# Side-chain variants of a minibinder against a halobacterial ester cyclase

The target is an ester cyclase from Halobacteria.

Target sequence: MATETTEENKQRVLREFEEAWNGSDLSALDDLYAADVRIATVRTGSDDTLVSRDDLKELYSEWDDAFPDATTELHAVVAEDDAVMVWWSIHGTHEGTFRGIEPTGNHIDVEGFSYRRFDDDRIVESKDAASMAALFEQLGVELPV

Starting binder sequence: MSRRDLSEFERLLAGLEELDAETEELVREFEREEPGNGERLRDFLDIGVPPPSDPEVQRRFAEVAARVREARRRR

The two are predicted to dock like this:
Amino acid sequence: MATETTEENKQRVLREFEEAWNGSDLSALDDLYAADVRIATVRTGSDDTLVSRDDLKELYSEWDDAFPDATTELHAVVAEDDAVMVWWSIHGTHEGTFRGIEPTGNHIDVEGFSYRRFDDDRIVESKDAASMAALFEQLGVELPV
Amino acid sequence: MSRRDLSEFERLLAGLEELDAETEELVREFEREEPGNGERLRDFLDIGVPPPSDPEVQRRFAEVAARVREARRRR
């Protein structure tokens, strides 16, 4: 992996966060992601899920609808080989339905990490993890113990 | 191995894995309460995965939120 390519991958991930998460241009995903992307998630019996770029745009739309003032603050962005790690926090006000939870008006401030792996100049694998305990607590949903 | 021995990339990856472990613990708690609850919670908690377009799956997300709220009220 060339040093210039590693830096370019870092800049591509920065662009995702600035334009798709913090910006107004979902078409940025068309340049950043492969047509189909492997999403690694936490699931019972879960294998990676293959999703399209259009599915990813739906993700951003759901999030944007629920937290229209949301902003993502990046704490660190580190590229190594063909992958980029991001440490972030997302801030916003719960003003729309999110995964069946009706708007609470509560503020969220939730920490998370993202992993993006590239093949050539496109993201082909993605993983995100956020503090779900913090999110539920801030939305007013307490979890069983 | 201390965190000082890890590269910055490895430290961030460890942070991701720590949050995943937190989620897995919650899933296990839900599964102990009722078989299948862990799986439903896991589907609800997948922040980085696009919501399914199927209206029946969307309704199930709403049911997870309601079940979590009801379980809290019983404690």

Nothing here comes from a laboratory measurement: the structures and the effects of the edits are all computed predictions.

## Binder helices 1 and 2 and the adjoining loop

The first variant combines L to Y at position 16 with R to L at position 42. According to the structural model, it greatly decreases binding relative to the starting design, which remains the baseline. Binder L16, on helix 1, lies against target strand residues M85, F113, S114, K127 and A129, while binder R42, on helix 2, only grazes target V42 and R43. The variant cannot be placed reliably, so its contacts offer no explanation.

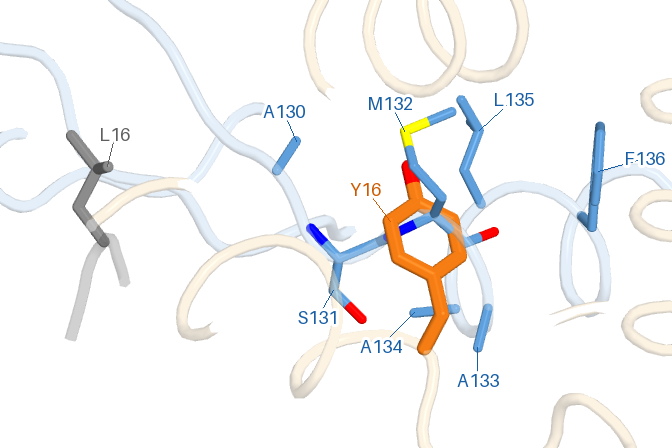
L to Y at position 16, superimposed on the baseline pose, with the old side chain gray, the new one orange and target residues A130 to F136 blue. Here and below, any dashes link polar atoms that lie close in one sampled model; the text counts only contacts that most of the models share.

Pairing L to M at position 16 with D to N at position 46 gives about the same predicted affinity, and the baseline stands. Methionine keeps all of the leucine's partners and adds target Y115 and D128, suggesting that a flexible nonpolar chain is an adequate substitute. In the binder loop, N46 lacks the backbone hydrogen bond that D46 makes to target R99.

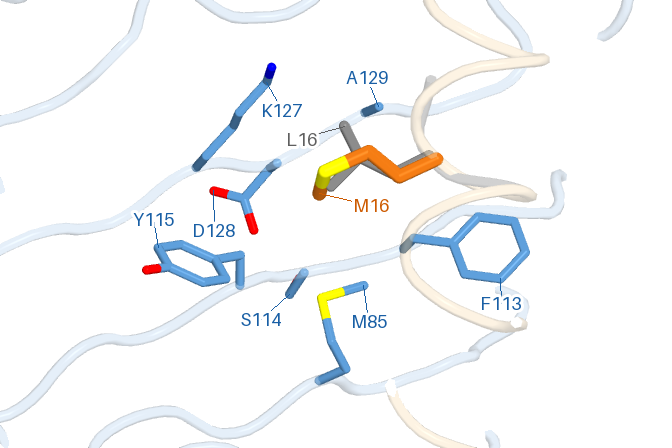
L to M at position 16, with target M85, F113 to Y115 and K127 to A129.

With L to F at position 41 and I to P at position 47, interaction with the target is predicted to be favoured, and this variant becomes the baseline. Binder F41 meets target F136 as leucine does, now pairing two aromatic residues. Binder P47 rests on target L59, which isoleucine scarcely reaches, and may stiffen the loop. The pose shifts: binder E22 gains contact with target S131 and a hydrogen bond to the M132 backbone, and binder Q58 bonds to the backbone of target G100. Neither edit can be credited alone.

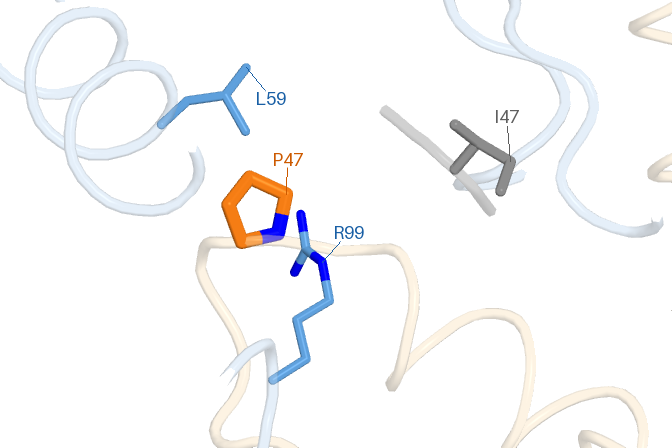
I to P at position 47, with the earlier binder superimposed on the new pose beside target L59 and R99.

## The target's strands and the S131 to E137 segment

Changing F to R at position 9 and F to Q at position 44 leaves the modelled hold on the target much looser, and the baseline is kept. Binder F9 covers target V78, E80, A83, V84, M85 and Y115. Arginine forms a salt bridge with E80 but otherwise reaches only M85. Binder Q44 keeps the backbone hydrogen bond to target R99 but gives up the ring's packing against R99, I101 and F136. The ion pair probably cannot repay the nonpolar contact lost at the two sites.

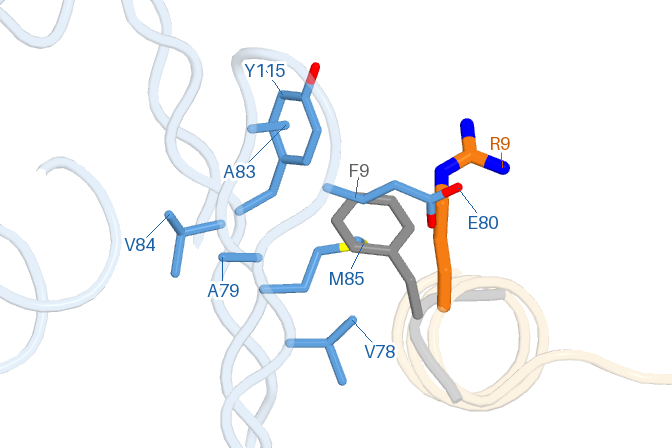
F to R at position 9, with target V78 to E80, A83 to M85 and Y115.

According to the model, L to E at position 12 with R to E at position 69 sharply decreases binding, and neither edit is retained. Binder L12 sits among target V78, M85, V86, W87 and F113. In the variant's different pose, glutamate keeps only W87 and F113 and lies near target E111. On helix 3, binder E69 faces target E137 with a like charge where arginine forms a salt bridge. Repulsion at either site could contribute.

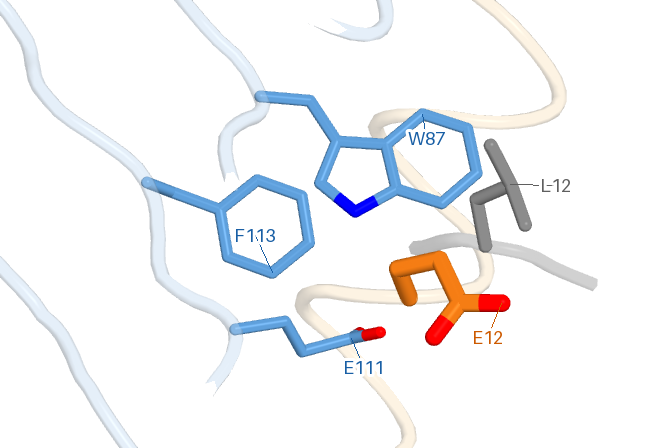
L to E at position 12, with the earlier binder superimposed on the new pose beside target W87, E111 and F113.

The variant carrying D to I at position 20 and L to F at position 26 shows a loss of predicted affinity and is set aside. Binder D20 contacts target V42, whereas isoleucine merely brushes A129. Binder F26 keeps target A133 but trades M132 for V145. The pose shifts and binder E22 loses its hydrogen bonds to target S131 and the M132 backbone, so part of the cost may be indirect.

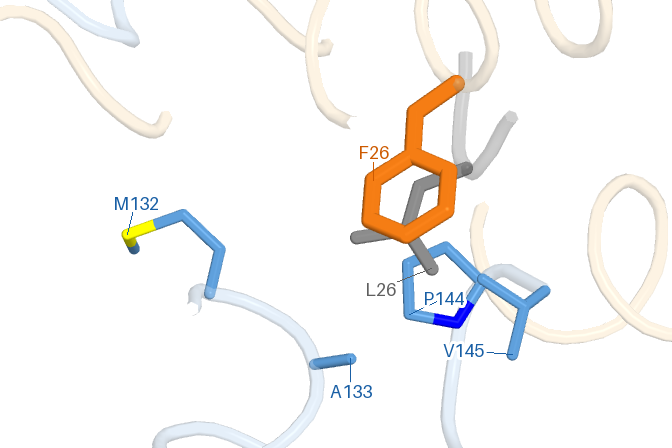
L to F at position 26, with target M132, A133, P144 and V145.

Under F to M at position 9 and Q to T at position 58, the interaction is expected to be essentially unaffected, and the baseline stays. Binder M9 covers much of the ring's patch, touching target V78, A79, E80, A83 and M85, which suggests that aromaticity is not essential there. Binder T58 stays against target I101 but lacks glutamine's hydrogen bond to the G100 backbone.

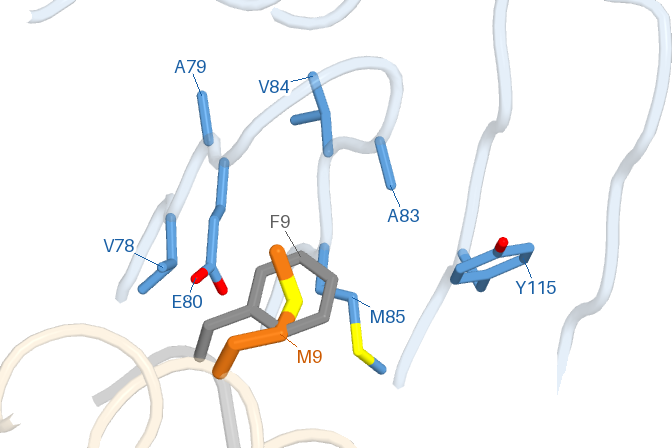
F to M at position 9, with target V78 to E80, A83 to M85 and Y115.

Introducing L to R at position 12 and F to N at position 41 leaves the predicted hold far looser, and both edits are dropped. No dependable pose emerges. In the baseline, binder L12 occupies the nonpolar patch around target M85, W87 and F113, and binder F41 meets target F136. A charged chain and a small amide are plausibly poor partners for these surfaces.

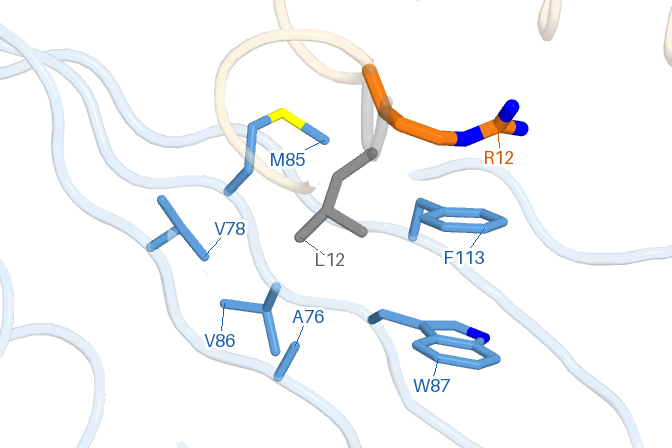
L to R at position 12, superimposed on the baseline pose, with target A76, V78, M85 to W87 and F113.

In the structural model, L to Y at position 16 with D to M at position 46 leaves binding about unchanged, so the baseline is retained. Binder Y16 keeps target F113, K127 and A129 and exchanges M85 for D128, while binder M46 finds target R43. Tyrosine can therefore be accommodated. Its earlier poor showing may reflect the accompanying leucine at position 42, although the baseline also differs.

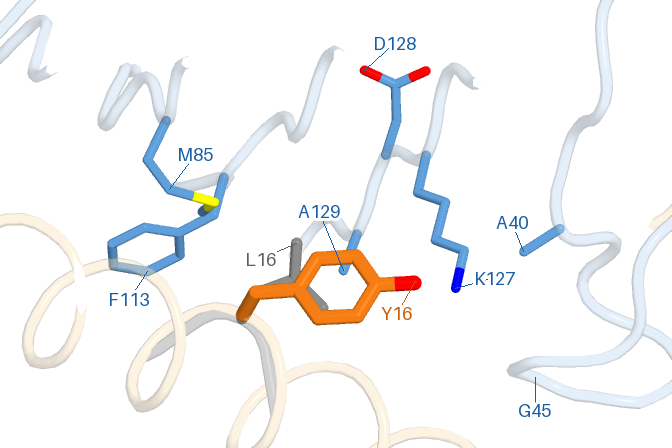
L to Y at position 16, with target residues including M85, F113 and K127 to A129.

Combining E to D at position 22 with Q to N at position 58 lowers predicted affinity, and the variant is not kept. Each edit shortens a side chain by one carbon. Binder E22 hydrogen-bonds to target S131 and the backbone of M132 and A133, whereas aspartate makes no lasting contact. Binder N58 loses the bond to target G100 and the packing against I101. Since threonine at position 58 also forfeits that bond without evident cost, lost reach at position 22 is the likelier cause, though it is not isolated.

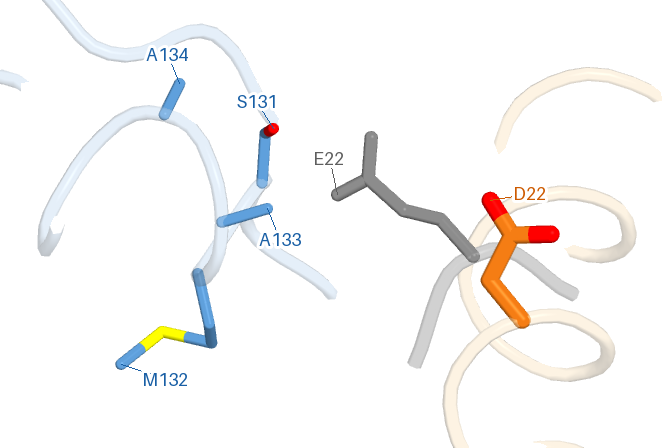
E to D at position 22, with target S131, M132, A133 and A134.

With F to D at position 41 and F to N at position 61, the interaction is predicted to be disfavoured, and the baseline is unchanged. Binder F41 leans on target F136, and binder F61 lightly touches it. Aspartate has no stable partner, and asparagine only skims target R99. The pose shifts, bringing helix 1 against target L143 and V145 while binder E22 loses its bond to target M132. Removing nonpolar cover from F136 may underlie the loss.

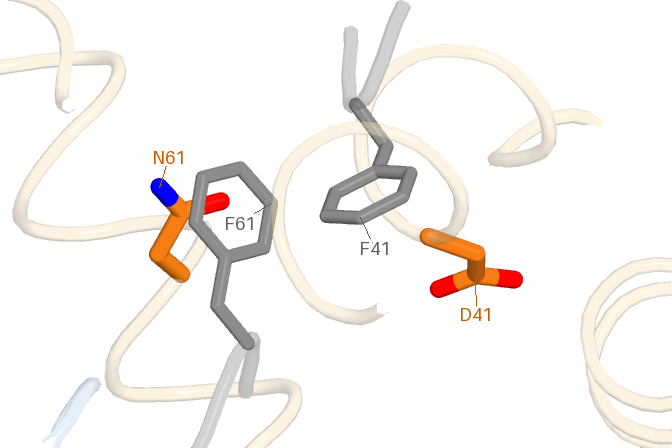
F to N at position 61 and F to D at position 41, with the earlier binder superimposed on the new pose and no target residue near enough to draw.

## The contact face of binder helix 1

Changing L to W at position 12 and D to M at position 20 loosens the modelled hold, and neither edit is carried forward. Binder W12 keeps most of leucine's partners, swapping target V86 for A76. Binder M20 contacts target A40, T41 and A129 in place of V42. Binder Q58 also loses target G100 and I101. Both new side chains find partners, so the local contacts do not readily explain the decline.

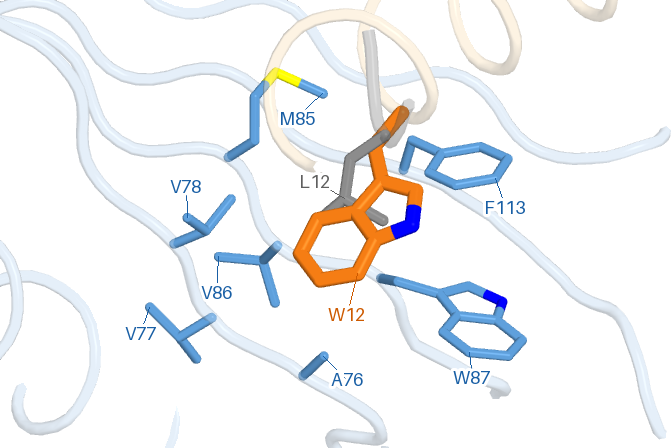
L to W at position 12, with target A76 to V78, M85 to W87 and F113.

According to the model, L to H at position 19 with P to M at position 55 leaves binding much as it is, and the baseline stands. Binder H19 preserves packing against target F113, A129, A130 and S131, loses G112 and adds a hydrogen bond to E111. The site appears to accept a polar ring that has a partner. Neither residue at binder position 55 engages the target consistently.

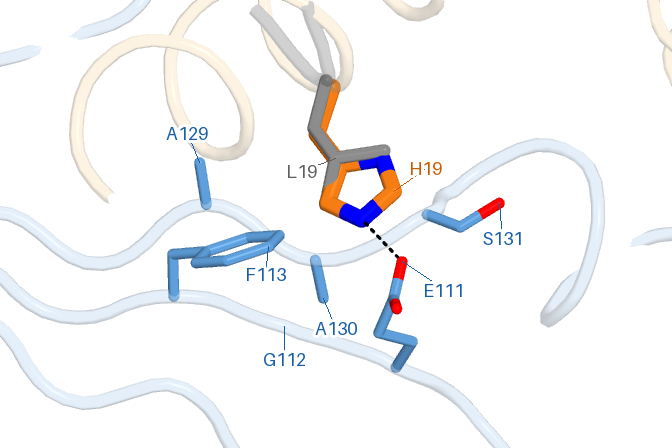
L to H at position 19, with target E111 to F113 and A129 to S131.

The variant with F to K at position 9 and P to D at position 51 shows a large loss of predicted affinity and is discarded. Like arginine, binder K9 forms a salt bridge with target E80 and retains only E80 and M85 from the ring's patch. Binder D51 loses proline's contact with target R99 despite carrying a complementary charge. In the shifted pose, binder F44 and Q58 also lose their hydrogen bonds to target R99 and G100. Charge pairing again seems a poor exchange for packing.

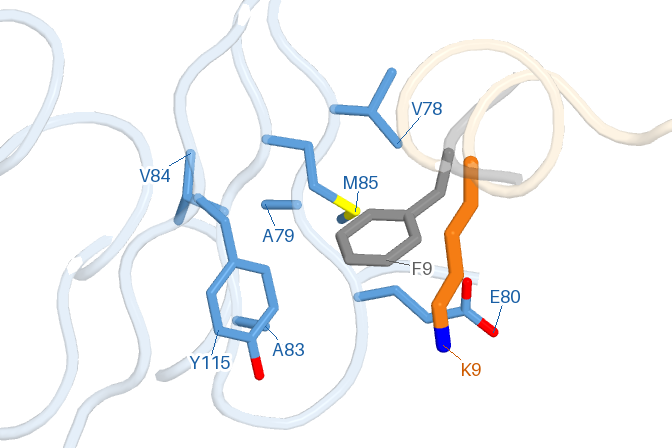
F to K at position 9, with target V78 to E80, A83 to M85 and Y115.

Under F to I at position 9 and G to F at position 15, the interaction is expected to be strongly disfavoured, and the baseline remains. The model cannot settle on a placement, so any explanation is tentative. Branched isoleucine may not span the patch that phenylalanine and methionine cover. Alternatively, a ring replacing binder G15, which just reaches target F113, may crowd the interface.

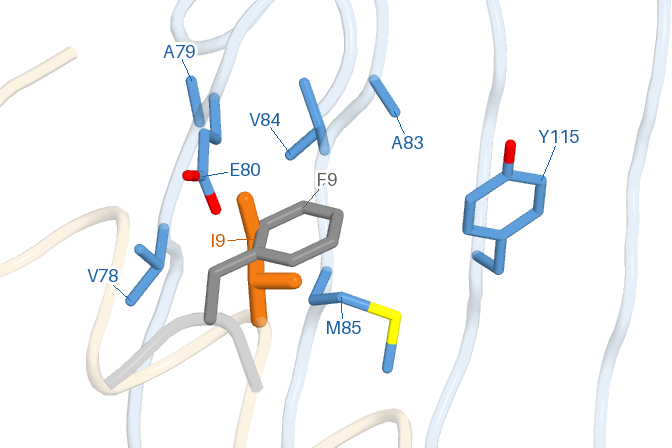
F to I at position 9, superimposed on the baseline pose, with target V78 to E80, A83 to M85 and Y115.

Introducing E to Y at position 8 and L to F at position 16 leaves the predicted hold about as it was, and the edits are not adopted. Binder Y8 keeps target V78 and adds A76. Binder F16 behaves like tyrosine, retaining target F113, K127 and A129 while trading M85 for D128. The added bulk brings no apparent advantage.

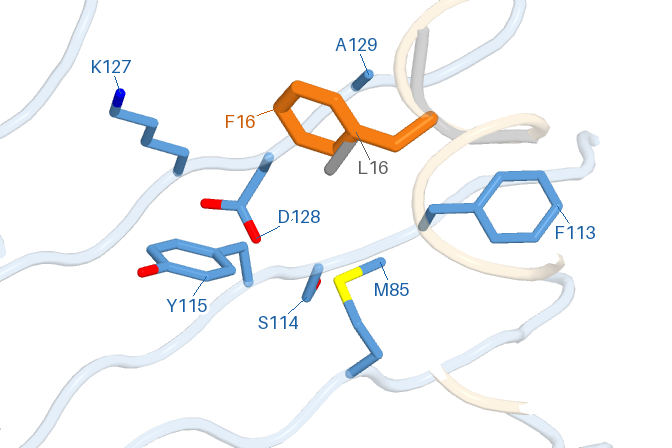
L to F at position 16, with target M85, F113 to Y115 and K127 to A129.

## The binder loop and the helices around it

In the structural model, L to E at position 12 with P to Q at position 47 greatly decreases binding, and the baseline is kept. Binder E12 loses target V78 and V86 and sets a carboxylate against nonpolar M85, W87 and F113. Binder Q47 gives up proline's contact with target L59, and the shifted pose loses contacts with target R99 and G100. Every variant with a charge at position 12 fares very poorly, suggesting a need for nonpolar character, although each carries a second edit.

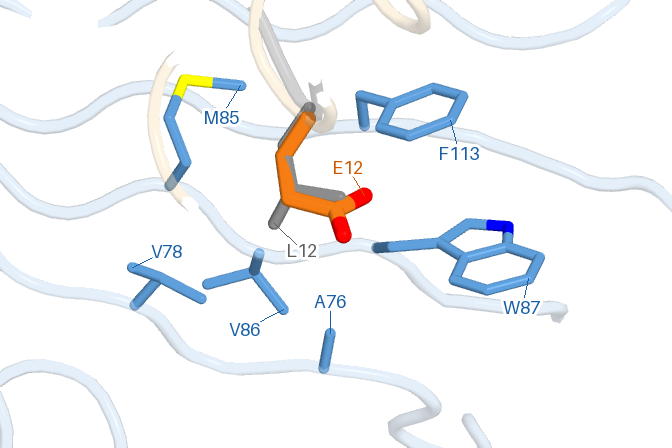
L to E at position 12, with target A76, V78, M85 to W87 and F113.

Pairing R to Q at position 42 with A to M at position 65 gives a large gain in predicted affinity, and both edits are carried forward. Binder Q42 settles against target R43, which arginine hardly touches, perhaps because like-charge repulsion is relieved. Binder A65 contacts target A133 and F136, whereas the longer methionine spans F136 and V141. The pose shifts, so that binder D43 forms a salt bridge with target R43 and binder P47 meets target A129 and A130. Binder E22 loses its bonds to the backbone of target M132 and A133. The contributions of the two edits cannot be separated.

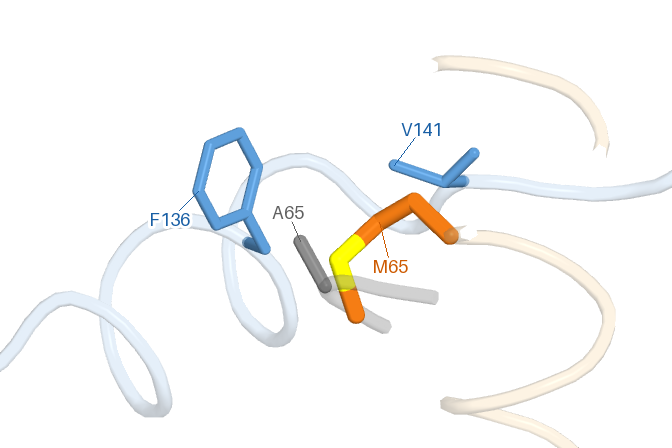
A to M at position 65, with the earlier binder superimposed on the new pose beside target F136 and V141.

## The interface as a whole

This last variant is the best overall, with a confidently modelled interface and predicted binding far above that of the start. It carries L to F at position 41, R to Q at position 42, I to P at position 47 and A to M at position 65.

Final binder sequence: MSRRDLSEFERLLAGLEELDAETEELVREFEREEPGNGERFQDFLDPGVPPPSDPEVQRRFAEVMARVREARRRR

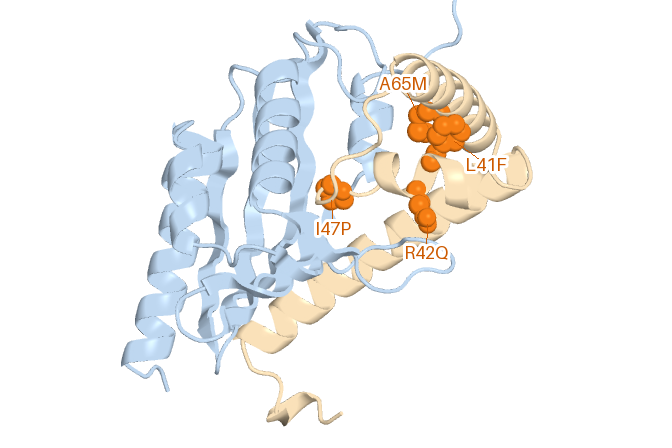
The final complex, with the target pale blue, the binder pale orange and the side chains that differ from the start as orange spheres.

The predictions favour a largely nonpolar helix 1 face laid across target V78, M85, W87, F113 and A129. Because all edits come in pairs, the preferences of single binder positions are inferences. Position 9 suits phenylalanine or methionine, and position 12 suits leucine. Position 16 accepts leucine, methionine, phenylalanine and, in one setting, tyrosine, while position 19 accepts leucine or histidine. Glutamate is preferred to aspartate at position 22, apparently for its reach to target S131.

Elsewhere, the predictions favour neutral Q42 and acidic D43 on the binder beside target R43, proline at position 47, and backbone hydrogen bonds from helix 2 and the loop to target R99. Target F136 is best met by nonpolar residues, here binder L45, F61 and M65, and target E137 by binder R69. Binder F41 is not among the final contacts, but variants with polar replacements there fare worse.

The predictions disfavour variants with a charge at position 9 or 12, even where a salt bridge forms, and those with an acid facing target E137. They also argue, less directly, against isoleucine at position 9, extra bulk at positions 12, 15 and 26, nonpolar replacements for binder D20, and loss of the ring at position 44.